# Reading a nanobody interface with a KTSC domain

The target, a KTSC domain-containing protein from Pseudomonadota: MGINKGEAFAARDIYIDYDFEEVTYRWDHREQKIYVKFYGDQELTDPVAHDNRLYNEALRFGREITREQYEQGFVRR

The starting nanobody: QVQLQESGGGLVQPGGSLRLSCAASGFTFSKHSMYWVRQAPEKGLEWVSTIRVYNSRTYYADSVKGRFTVSRDNAKNTLYLQMNSLKPEDAAQYYCAKRVPISNGGRELYRGQGTQVTVSS

Backbone model:
């Protein structure tokens, strides 16, 4: 369980679902920035800090999803 | 722009029932989890119930399990709370609520003006 921050974060974009808090994240590996999208809402414009507590909970307890799942804004649990 | 308007509160005897309604507008109701919270005088805000987005799974505080039922009608943009077997401890201002994003990447709870429930003999 959880998301491994290692080599994948350098190589590709990563999309994370954290169902308990009804939130998803997009890691942009080119910009090295994190964006958040809460269920039912549009992605927030400003990036999230790397030490953000909710983001780090999502890395620890969430699951990786596809870009399509992230963009669609739908999560099944 | 989000608007939540609670109704259906009133005075009931212990053991009585009430049904609260919450009319929602300004957002796509069916895409959001909804919450009931309450506040008694000189007490903090207490979570009562959640109904999840999409699968409509429901959750309740231990103090109300078996007595309260949350439901939603997505076609009418309305959230409900059926309250049975009411106790004096249930007397409070009841609010429906939703989470709204804030600029720091977190969320806060947006609630309506509330509806008063009073339980007395």
């Amino acid at each position: 369980m959880g998301i491994n921050k290692g080599e994948a974060f350098a190589a590709r974009d990563i999309y994370i679902d954290y169902d308990f808090e009804e939130v998803t994240y997009r890691w942009d590996h080119r910009e090295q920035k994190i964006y958040v999208k809460f269920y039912g809402d549009q992605e927030l414009t400003d990036p999230v800090a790397h030490d953000n507590r909710l983001y780090n909970e999502a890395l620890r307890f969430g699951r990786e999803i596809t870009r399509e799942q992230y963009e669609q804004g739908f999560v099944r649990r | 722009q989000v608007q939540l308007q609670e109704s259906g509160g009133g005075l009931v005897q212990p053991g009585g029932s009430l049904r609260l309604s919450c009319a929602a507008s300004g957002f796509t109701f069916s895409k959001h989890s909804m919450y009931w919270v309450r506040q008694a005088p000189e007490k903090g805000l207490e979570w009562v119930s959640t109904i999840r987005v999409y699968n409509s799974r429901t959750y309740y505080a231990d103090s109300v399990k078996g007595r309260f039922t949350v439901s939603r009608d997505n076609a009418k943009n309305t959230l409900y709370l059926q309250m049975n077997s009411l106790k004096p401890e249930d007397a409070a201002q009841y609010y429906c609520a939703k989470r709204v994003p804030i600029s720091n990447g977190g969320r806060e709870l947006y609630r309506g003006q509330g509806t008063q429930v009073t339980v007395s003999s």

The site pairs an acidic patch, target Asp19, Glu21 and Glu22, with a strand and loop running from Phe38 to Leu44. From the binder's CDR1 loop, Lys31 and His32 rest on target Gly40, while Ser33 hydrogen-bonds to target Glu22. In CDR2, Arg52 forms salt bridges with target Asp19 and Glu22, and Tyr54 lies against target Phe74. In CDR3, Arg99 and Arg107 pair with target Glu21, and Pro101 sits on target Phe38, Asp41 and Leu44.

Every structure and binding verdict here is computed, not measured. Numbering is sequential along each chain, without an antibody scheme. Each mutant carries swaps in the binder and is compared with its parent, the best design so far, called the reference.

## Around the acidic patch

Would S56G+R99N tighten or loosen the predicted grip on the target?

Result: Tighten it greatly, and this mutant becomes the reference. Asn99 gives up the salt bridge to target Glu21, and position 56 has no steady contact before or after. Binder Arg52 trades its target Asp19 bridge and Glu22 packing for a hydrogen bond to the target Phe20 backbone, while Val53 gains packing and a backbone hydrogen bond with target Glu22. Flexible glycine may let CDR2 settle differently, but neither swap is tested alone.

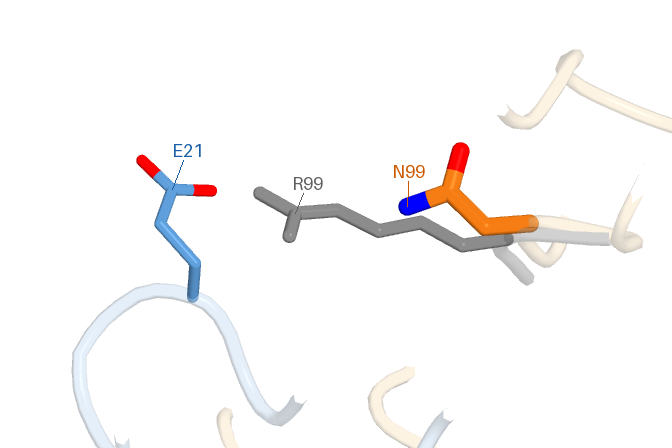
R99N beside target Glu21, with the old side chain gray, the new one orange and the target blue. These views use one predicted model apiece and draw its polar contacts as dashes; only those that persist from model to model count as bonds in the text.

Does V53H+G56D help or hurt modelled binding?

Result: It hurts badly. Binder Val53 lies against target Glu22 in the reference, but the mutant cannot be placed reliably. Histidine may be too bulky there, or aspartate may restrict the loop and repel the acidic patch.

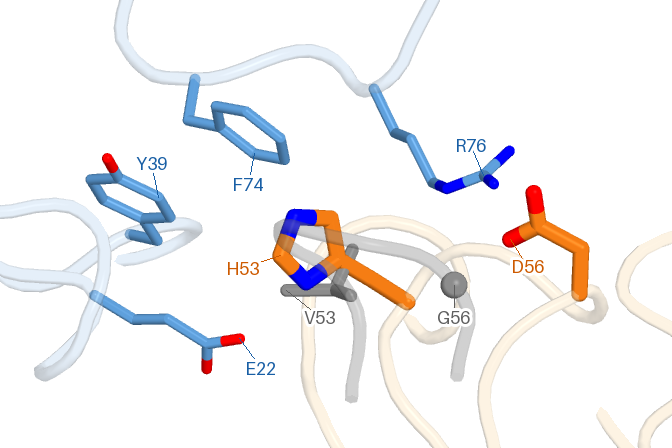
V53H+G56D overlaid on the reference pose, near target Glu22, Tyr39, Phe74 and Arg76.

Is H32Y+Y54S predicted to improve on the reference?

Result: No, binding declines. Binder Tyr32 keeps histidine's contacts with target Gly40 and Asp41, adding a hydrogen bond to the Gly40 backbone and packing on Asp41. Binder Ser54 touches target Tyr39 but abandons tyrosine's contacts with target Asp19, Phe20 and Glu22. Nearby, Arg52 regains its bridge to target Asp19 and Val53 stops packing against target Glu22. These mixed changes do not clearly explain the decline.

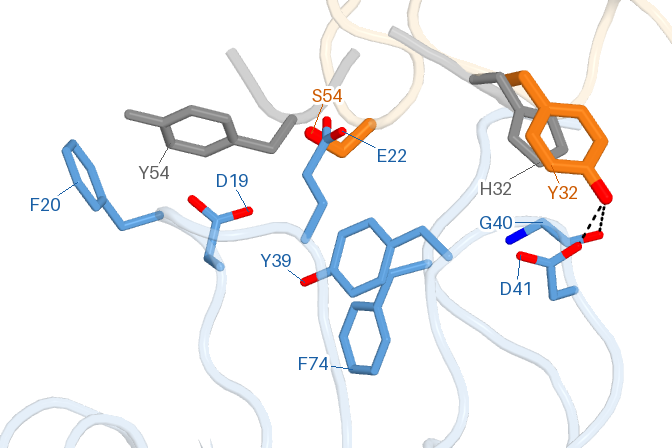
H32Y+Y54S among target Asp19, Phe20, Glu22, Tyr39, Gly40 and Asp41.

Does S33W+R107K outperform the reference in computed binding?

Result: No, it falls far short, with no dependable pose. In the reference, Ser33 hydrogen-bonds to target Glu22, and Arg107 holds both the side chain and backbone of target Glu21 while leaning on target Phe38. Tryptophan may not fit serine's space, and lysine keeps the charge but lacks arginine's flat, branched hydrogen-bonding tip.

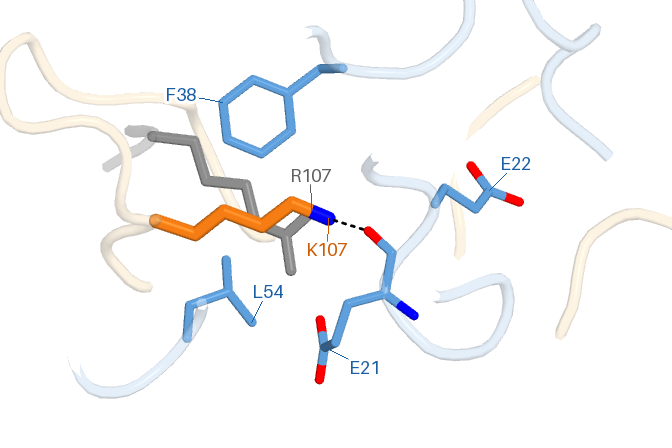
R107K near target Glu21, Glu22 and Phe38.

Would R52Y+Y54F+R107Y strengthen or weaken the modelled hold?

Result: Weaken it sharply, leaving no trustworthy complex. Tyrosines cannot replace the salt bridges from binder Arg52 and Arg107 to target Glu22 and Glu21, so lost charge is a likely cause. Position 54 also loses its hydroxyl, at an unknown cost.

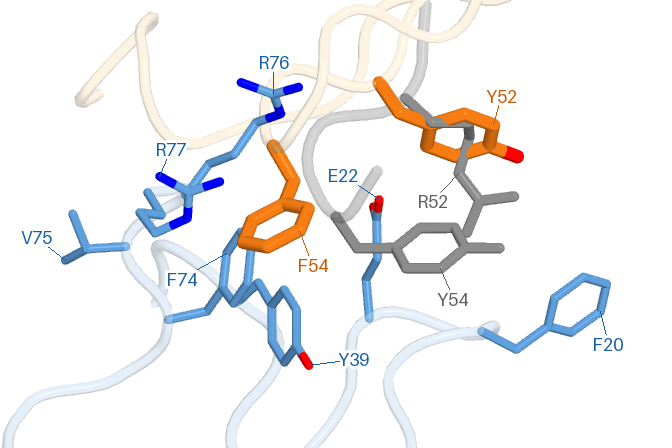
R52Y+Y54F overlaid on the reference pose, near target Phe20, Glu22, Tyr39 and Phe74.

## The Gly40 loop and the target's tail

Is K31L+H32Y expected to help or hurt binding?

Result: Hurt, by a wide margin. Both original binder residues rest on target Gly40, and the mutant finds no convincing placement. Leucine may suit this exposed backbone poorly, although its effect cannot be separated from the tyrosine's.

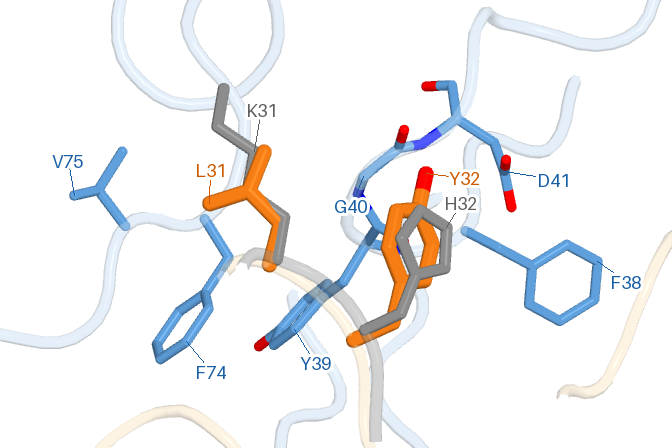
K31L+H32Y laid onto the reference pose, by target Tyr39, Gly40, Asp41 and Val75.

Compared with the reference, does K31N+Y54S+N55D improve predicted binding?

Result: Yes, it improves, and all three swaps enter the reference. Binder Asn31 reaches target Val75 as well as Gly40. Ser54 leaves the acidic patch for target Tyr39, and Asp55 has no steady partner where asparagine only grazed target Arg76. Binder Val53 releases target Glu22, while Arg52 packs against it and exchanges its target Phe20 bond for a salt bridge and backbone bond with target Asp19. Since Y54S also appears in a losing mutant, its value may depend on the accompanying swaps.

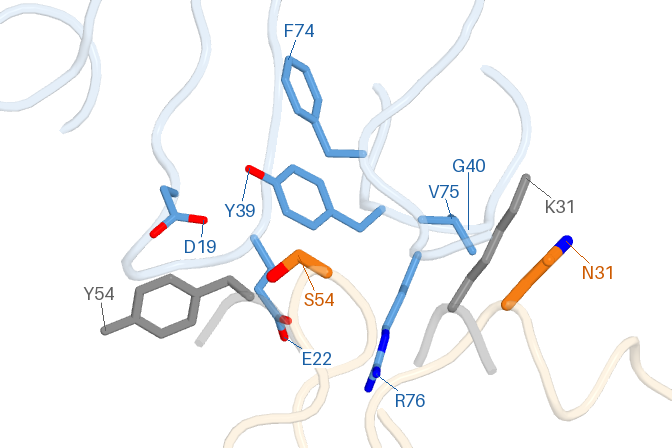
K31N+Y54S among target Asp19, Glu22, Tyr39, Gly40 and Val75.

Should we expect H32L+S54M+R107N to outperform the reference?

Result: No, it is predicted to do far worse, and its pose is uncertain. Asparagine at 107 cannot form the salt bridge to target Glu21. The other swaps put greasy side chains where polar ones meet target Gly40 and Tyr39, which may add to the damage.

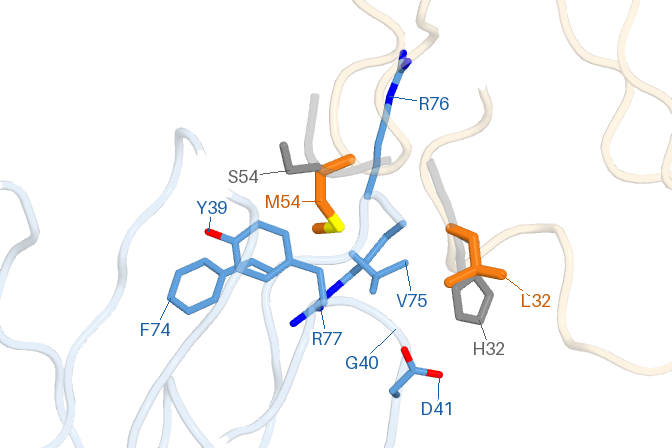
H32L+S54M overlaid on the reference pose, near target Tyr39, Gly40, Asp41 and Phe74.

## The surface around Phe38 and Tyr39

Would S54L+P101K+R107A tighten or loosen the computed grip?

Result: Loosen it severely, with no reliable pose. Binder Pro101 fits against target Phe38, Asp41 and Leu44, a largely nonpolar spot that may reject a long, charged lysine. Alanine at 107 removes the bridge to target Glu21, and leucine at 54 may crowd target Tyr39.

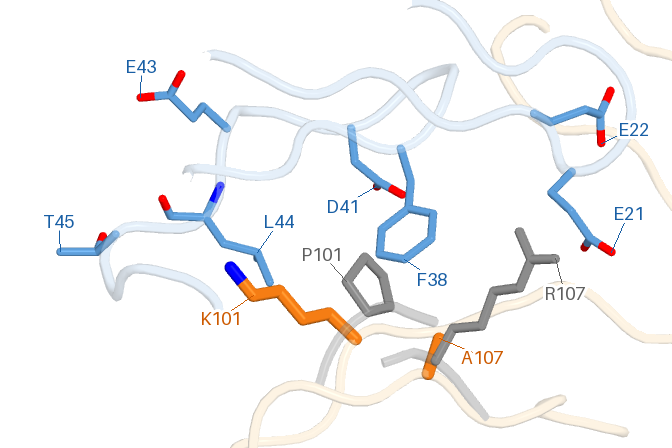
P101K+R107A laid onto the reference pose, by target Glu21, Phe38, Asp41 and Leu44.

Does S30A+V53Y+P101K help or hurt in the prediction?

Result: It hurts greatly, and no clear binding mode emerges. Binder Ser30 has no steady contact to lose. Val53, however, now nestles against target Tyr39 and Val75 and bonds backbone to backbone with target Arg76. A large ring could pry that arrangement apart, and lysine at 101 is again a suspect.

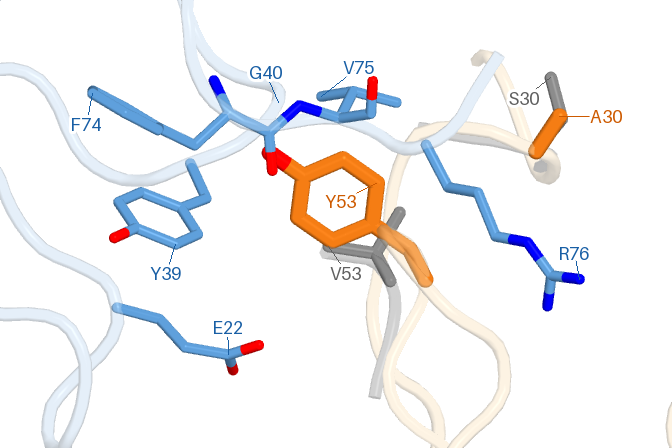
S30A+V53Y overlaid on the reference pose, near target Tyr39, Gly40, Val75 and Arg76.

Does modelled binding improve with R52N+V53Y+S54M?

Result: No, it declines steeply, and the complex is unresolved. Asparagine lacks the reach and charge that let binder Arg52 bridge target Asp19 and Glu22. Enlarging both neighbouring binder residues may also overfill the space beside target Tyr39.

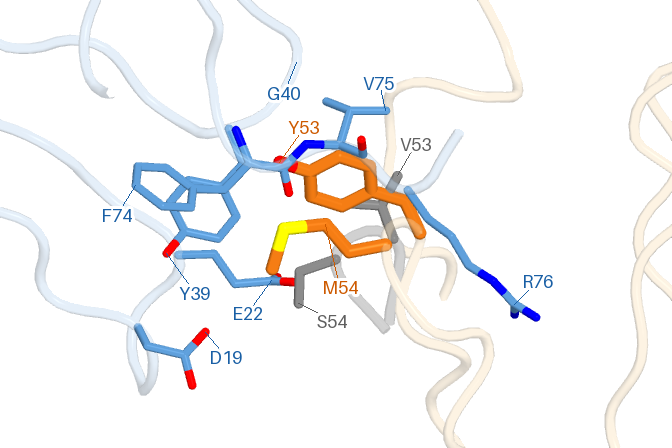
V53Y+S54M laid onto the reference pose, by target Asp19, Glu22, Tyr39 and Val75.

Does H32Y+P101A+G106N outperform the reference at predicted binding?

Result: Yes, and it becomes the reference. Where histidine only rests on target Gly40, binder Tyr32 packs against and hydrogen-bonds to both Gly40 and Asp41. Ala101 still covers target Phe38 and Leu44, though no longer Asp41. Asn106 hydrogen-bonds to target Asn52, whereas glycine only brushed target Phe38. Elsewhere, binder Asn31 trades target Val75 for a bond to the Gly40 backbone, the Asp55 backbone bonds to target Arg76, and Arg107 adds packing on target Glu21. The richer polar network plausibly explains the gain, with no single swap isolated.

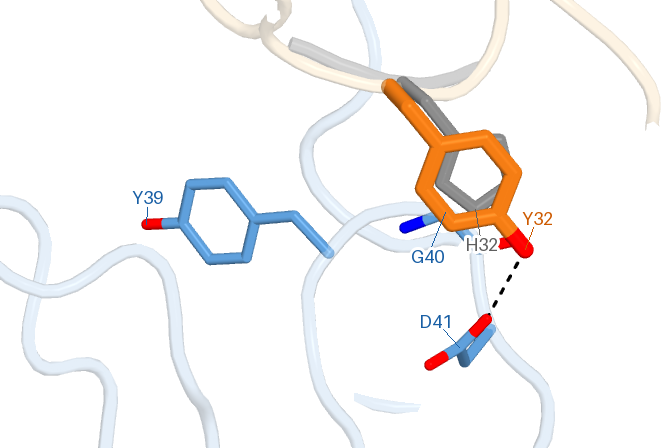
H32Y beside target Tyr39, Gly40 and Asp41.

## Where CDR1 and CDR2 meet the target

Would Y32H+S54Y+D55N, which restores three starting residues, tighten or loosen the modelled grip?

Result: Loosen it greatly. Binder His32 keeps only its packing on target Gly40, Tyr54 turns from target Tyr39 to Phe74, and Asn55 loses the bond to target Arg76. Unchanged residues shift too: Asn31 touches target Val75 but loses its Gly40 hydrogen bond, and Val53 lets go of target Tyr39 and Arg76. Both loops appear less well seated.

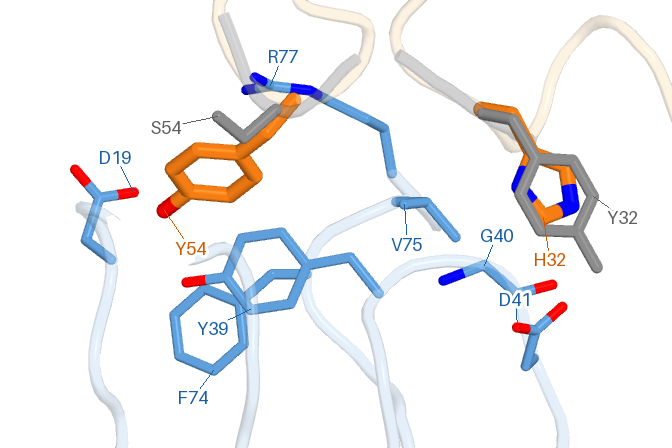
Y32H+S54Y among target Tyr39, Gly40, Asp41, Phe74 and Val75.

Does Y32H+S54Y+N106D help or hurt computed binding?

Result: It hurts badly. Binder Asp106 preserves the hydrogen bond to target Asn52, which points suspicion at the two swaps shared with the previous mutant. Again position 32 loses its hydrogen bonds and positions 53 and 54 leave target Tyr39, and now Asn31 leaves target Gly40 altogether. New bonds from binder Tyr35 to target Glu22 and from the Asn104 backbone to target Asn52 evidently do not compensate.

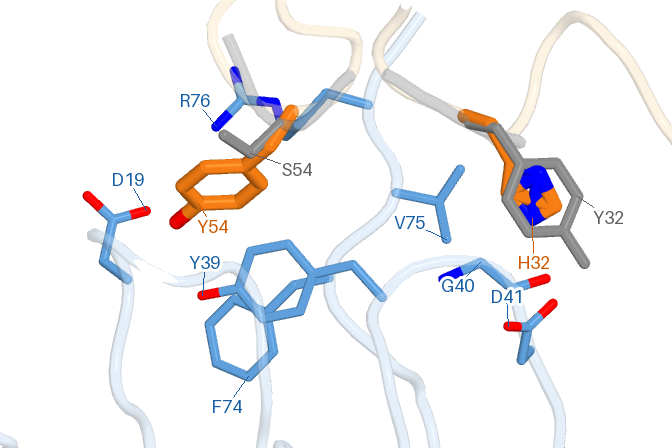
Y32H+S54Y among target Tyr39, Gly40, Asp41, Phe74 and Arg76.

Is N31L+D55G expected to bind better than the reference?

Result: No, far worse, with no credible pose. Leucine's side chain cannot hydrogen-bond to the target Gly40 backbone as binder Asn31 does. Asp55 bonds to target Arg76 through its own backbone, which glycine retains, so any harm there may come from added flexibility or lost charge.

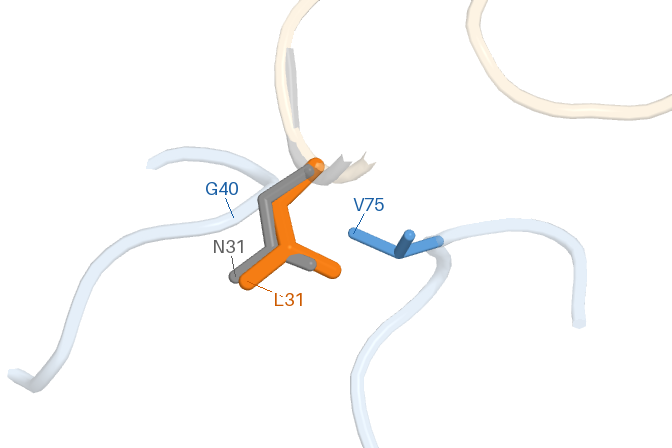
N31L overlaid on the reference pose, beside target Gly40 and Val75.

Does Y32S+S33G+A101T beat the reference in modelled binding?

Result: No, it trails far behind and cannot be positioned with confidence. Shrinking the CDR1 residues removes the ring lying on target Gly40 and Asp41 and the hydroxyl bonded to target Glu22. Branched, polar threonine may also sit awkwardly against target Phe38 and Leu44.

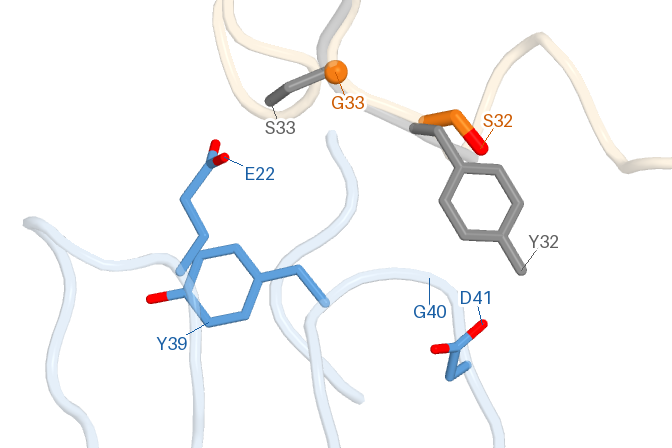
Y32S+S33G laid onto the reference pose, by target Glu22, Tyr39, Gly40 and Asp41.

Would N31W+V53H+S54M firm up or slacken the predicted hold?

Result: Slacken it drastically, leaving no settled pose. All three swaps enlarge binder residues that already touch target Gly40, Tyr39 or Val75, so crowding is a reasonable inference.

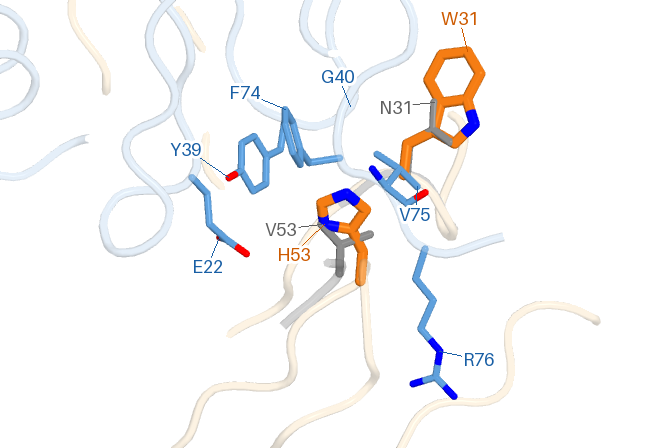
N31W+V53H overlaid on the reference pose, near target Tyr39, Gly40, Val75 and Arg76.

## Facing Glu21 and Glu22

Is Y35D+D55E+R107H predicted to help or hurt?

Result: Hurt, and heavily, with no dependable complex. Binder Tyr35 only skims target Glu22, but aspartate there could bring like charges together. Histidine is shorter than Arg107 and mostly neutral, so it probably cannot keep the bridge to target Glu21. The effect of lengthening Asp55 beside target Arg76 remains unclear.

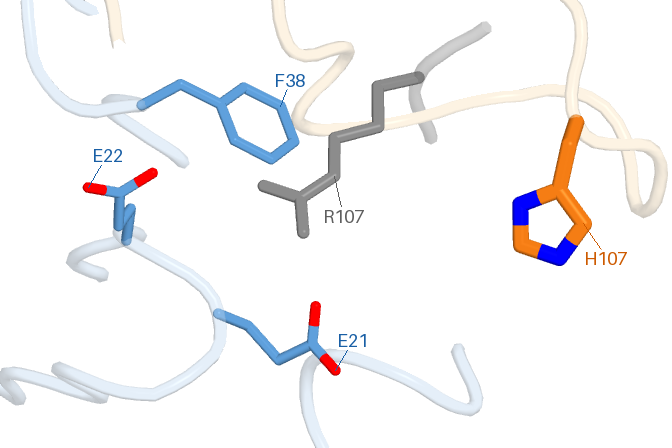
R107H near target Glu21, Glu22 and Phe38.

## What this target wants

The best design overall carries K31N+H32Y+Y54S+N55D+S56G+R99N+P101A+G106N. Its interface is modelled with confidence, and it is predicted to bind far better than the start.

Its sequence: QVQLQESGGGLVQPGGSLRLSCAASGFTFSNYSMYWVRQAPEKGLEWVSTIRVSDGRTYYADSVKGRFTVSRDNAKNTLYLQMNSLKPEDAAQYYCAKNVAISNGNRELYRGQGTQVTVSS

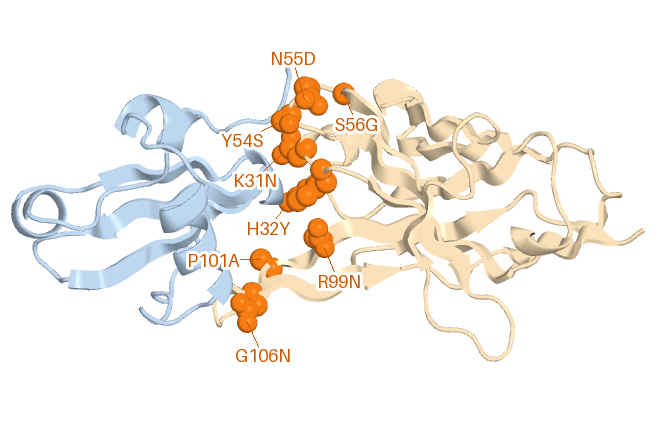
The final complex, target pale blue and binder pale orange, with side chains that differ from the start as orange spheres.

The predictions favor arginines at binder positions 52 and 107, facing target Asp19, Glu21 and Glu22, with a small hydrogen-bonding serine at 33. Placement seems to matter more than total charge, since binder Arg99 can be spared. At the target's Gly40 loop, they favor asparagine at binder position 31 and tyrosine at 32, which combine packing with hydrogen bonds.

Beside target Tyr39 and the tail, they favor compact binder residues, Val53 and Ser54, followed by Asp55 and Gly56, with the backbone bonding to target Arg76. In CDR3, small nonpolar alanine or proline at 101 suits target Phe38 and Leu44, and Asn106 reaches target Asn52.

The predictions argue against replacing either key arginine, adding bulk at binder positions 33, 53 or 54, and placing a greasy residue at 31 or lysine at 101. Because every mutant combines swaps, these preferences are inferred from combinations and may shift with the neighbouring residues.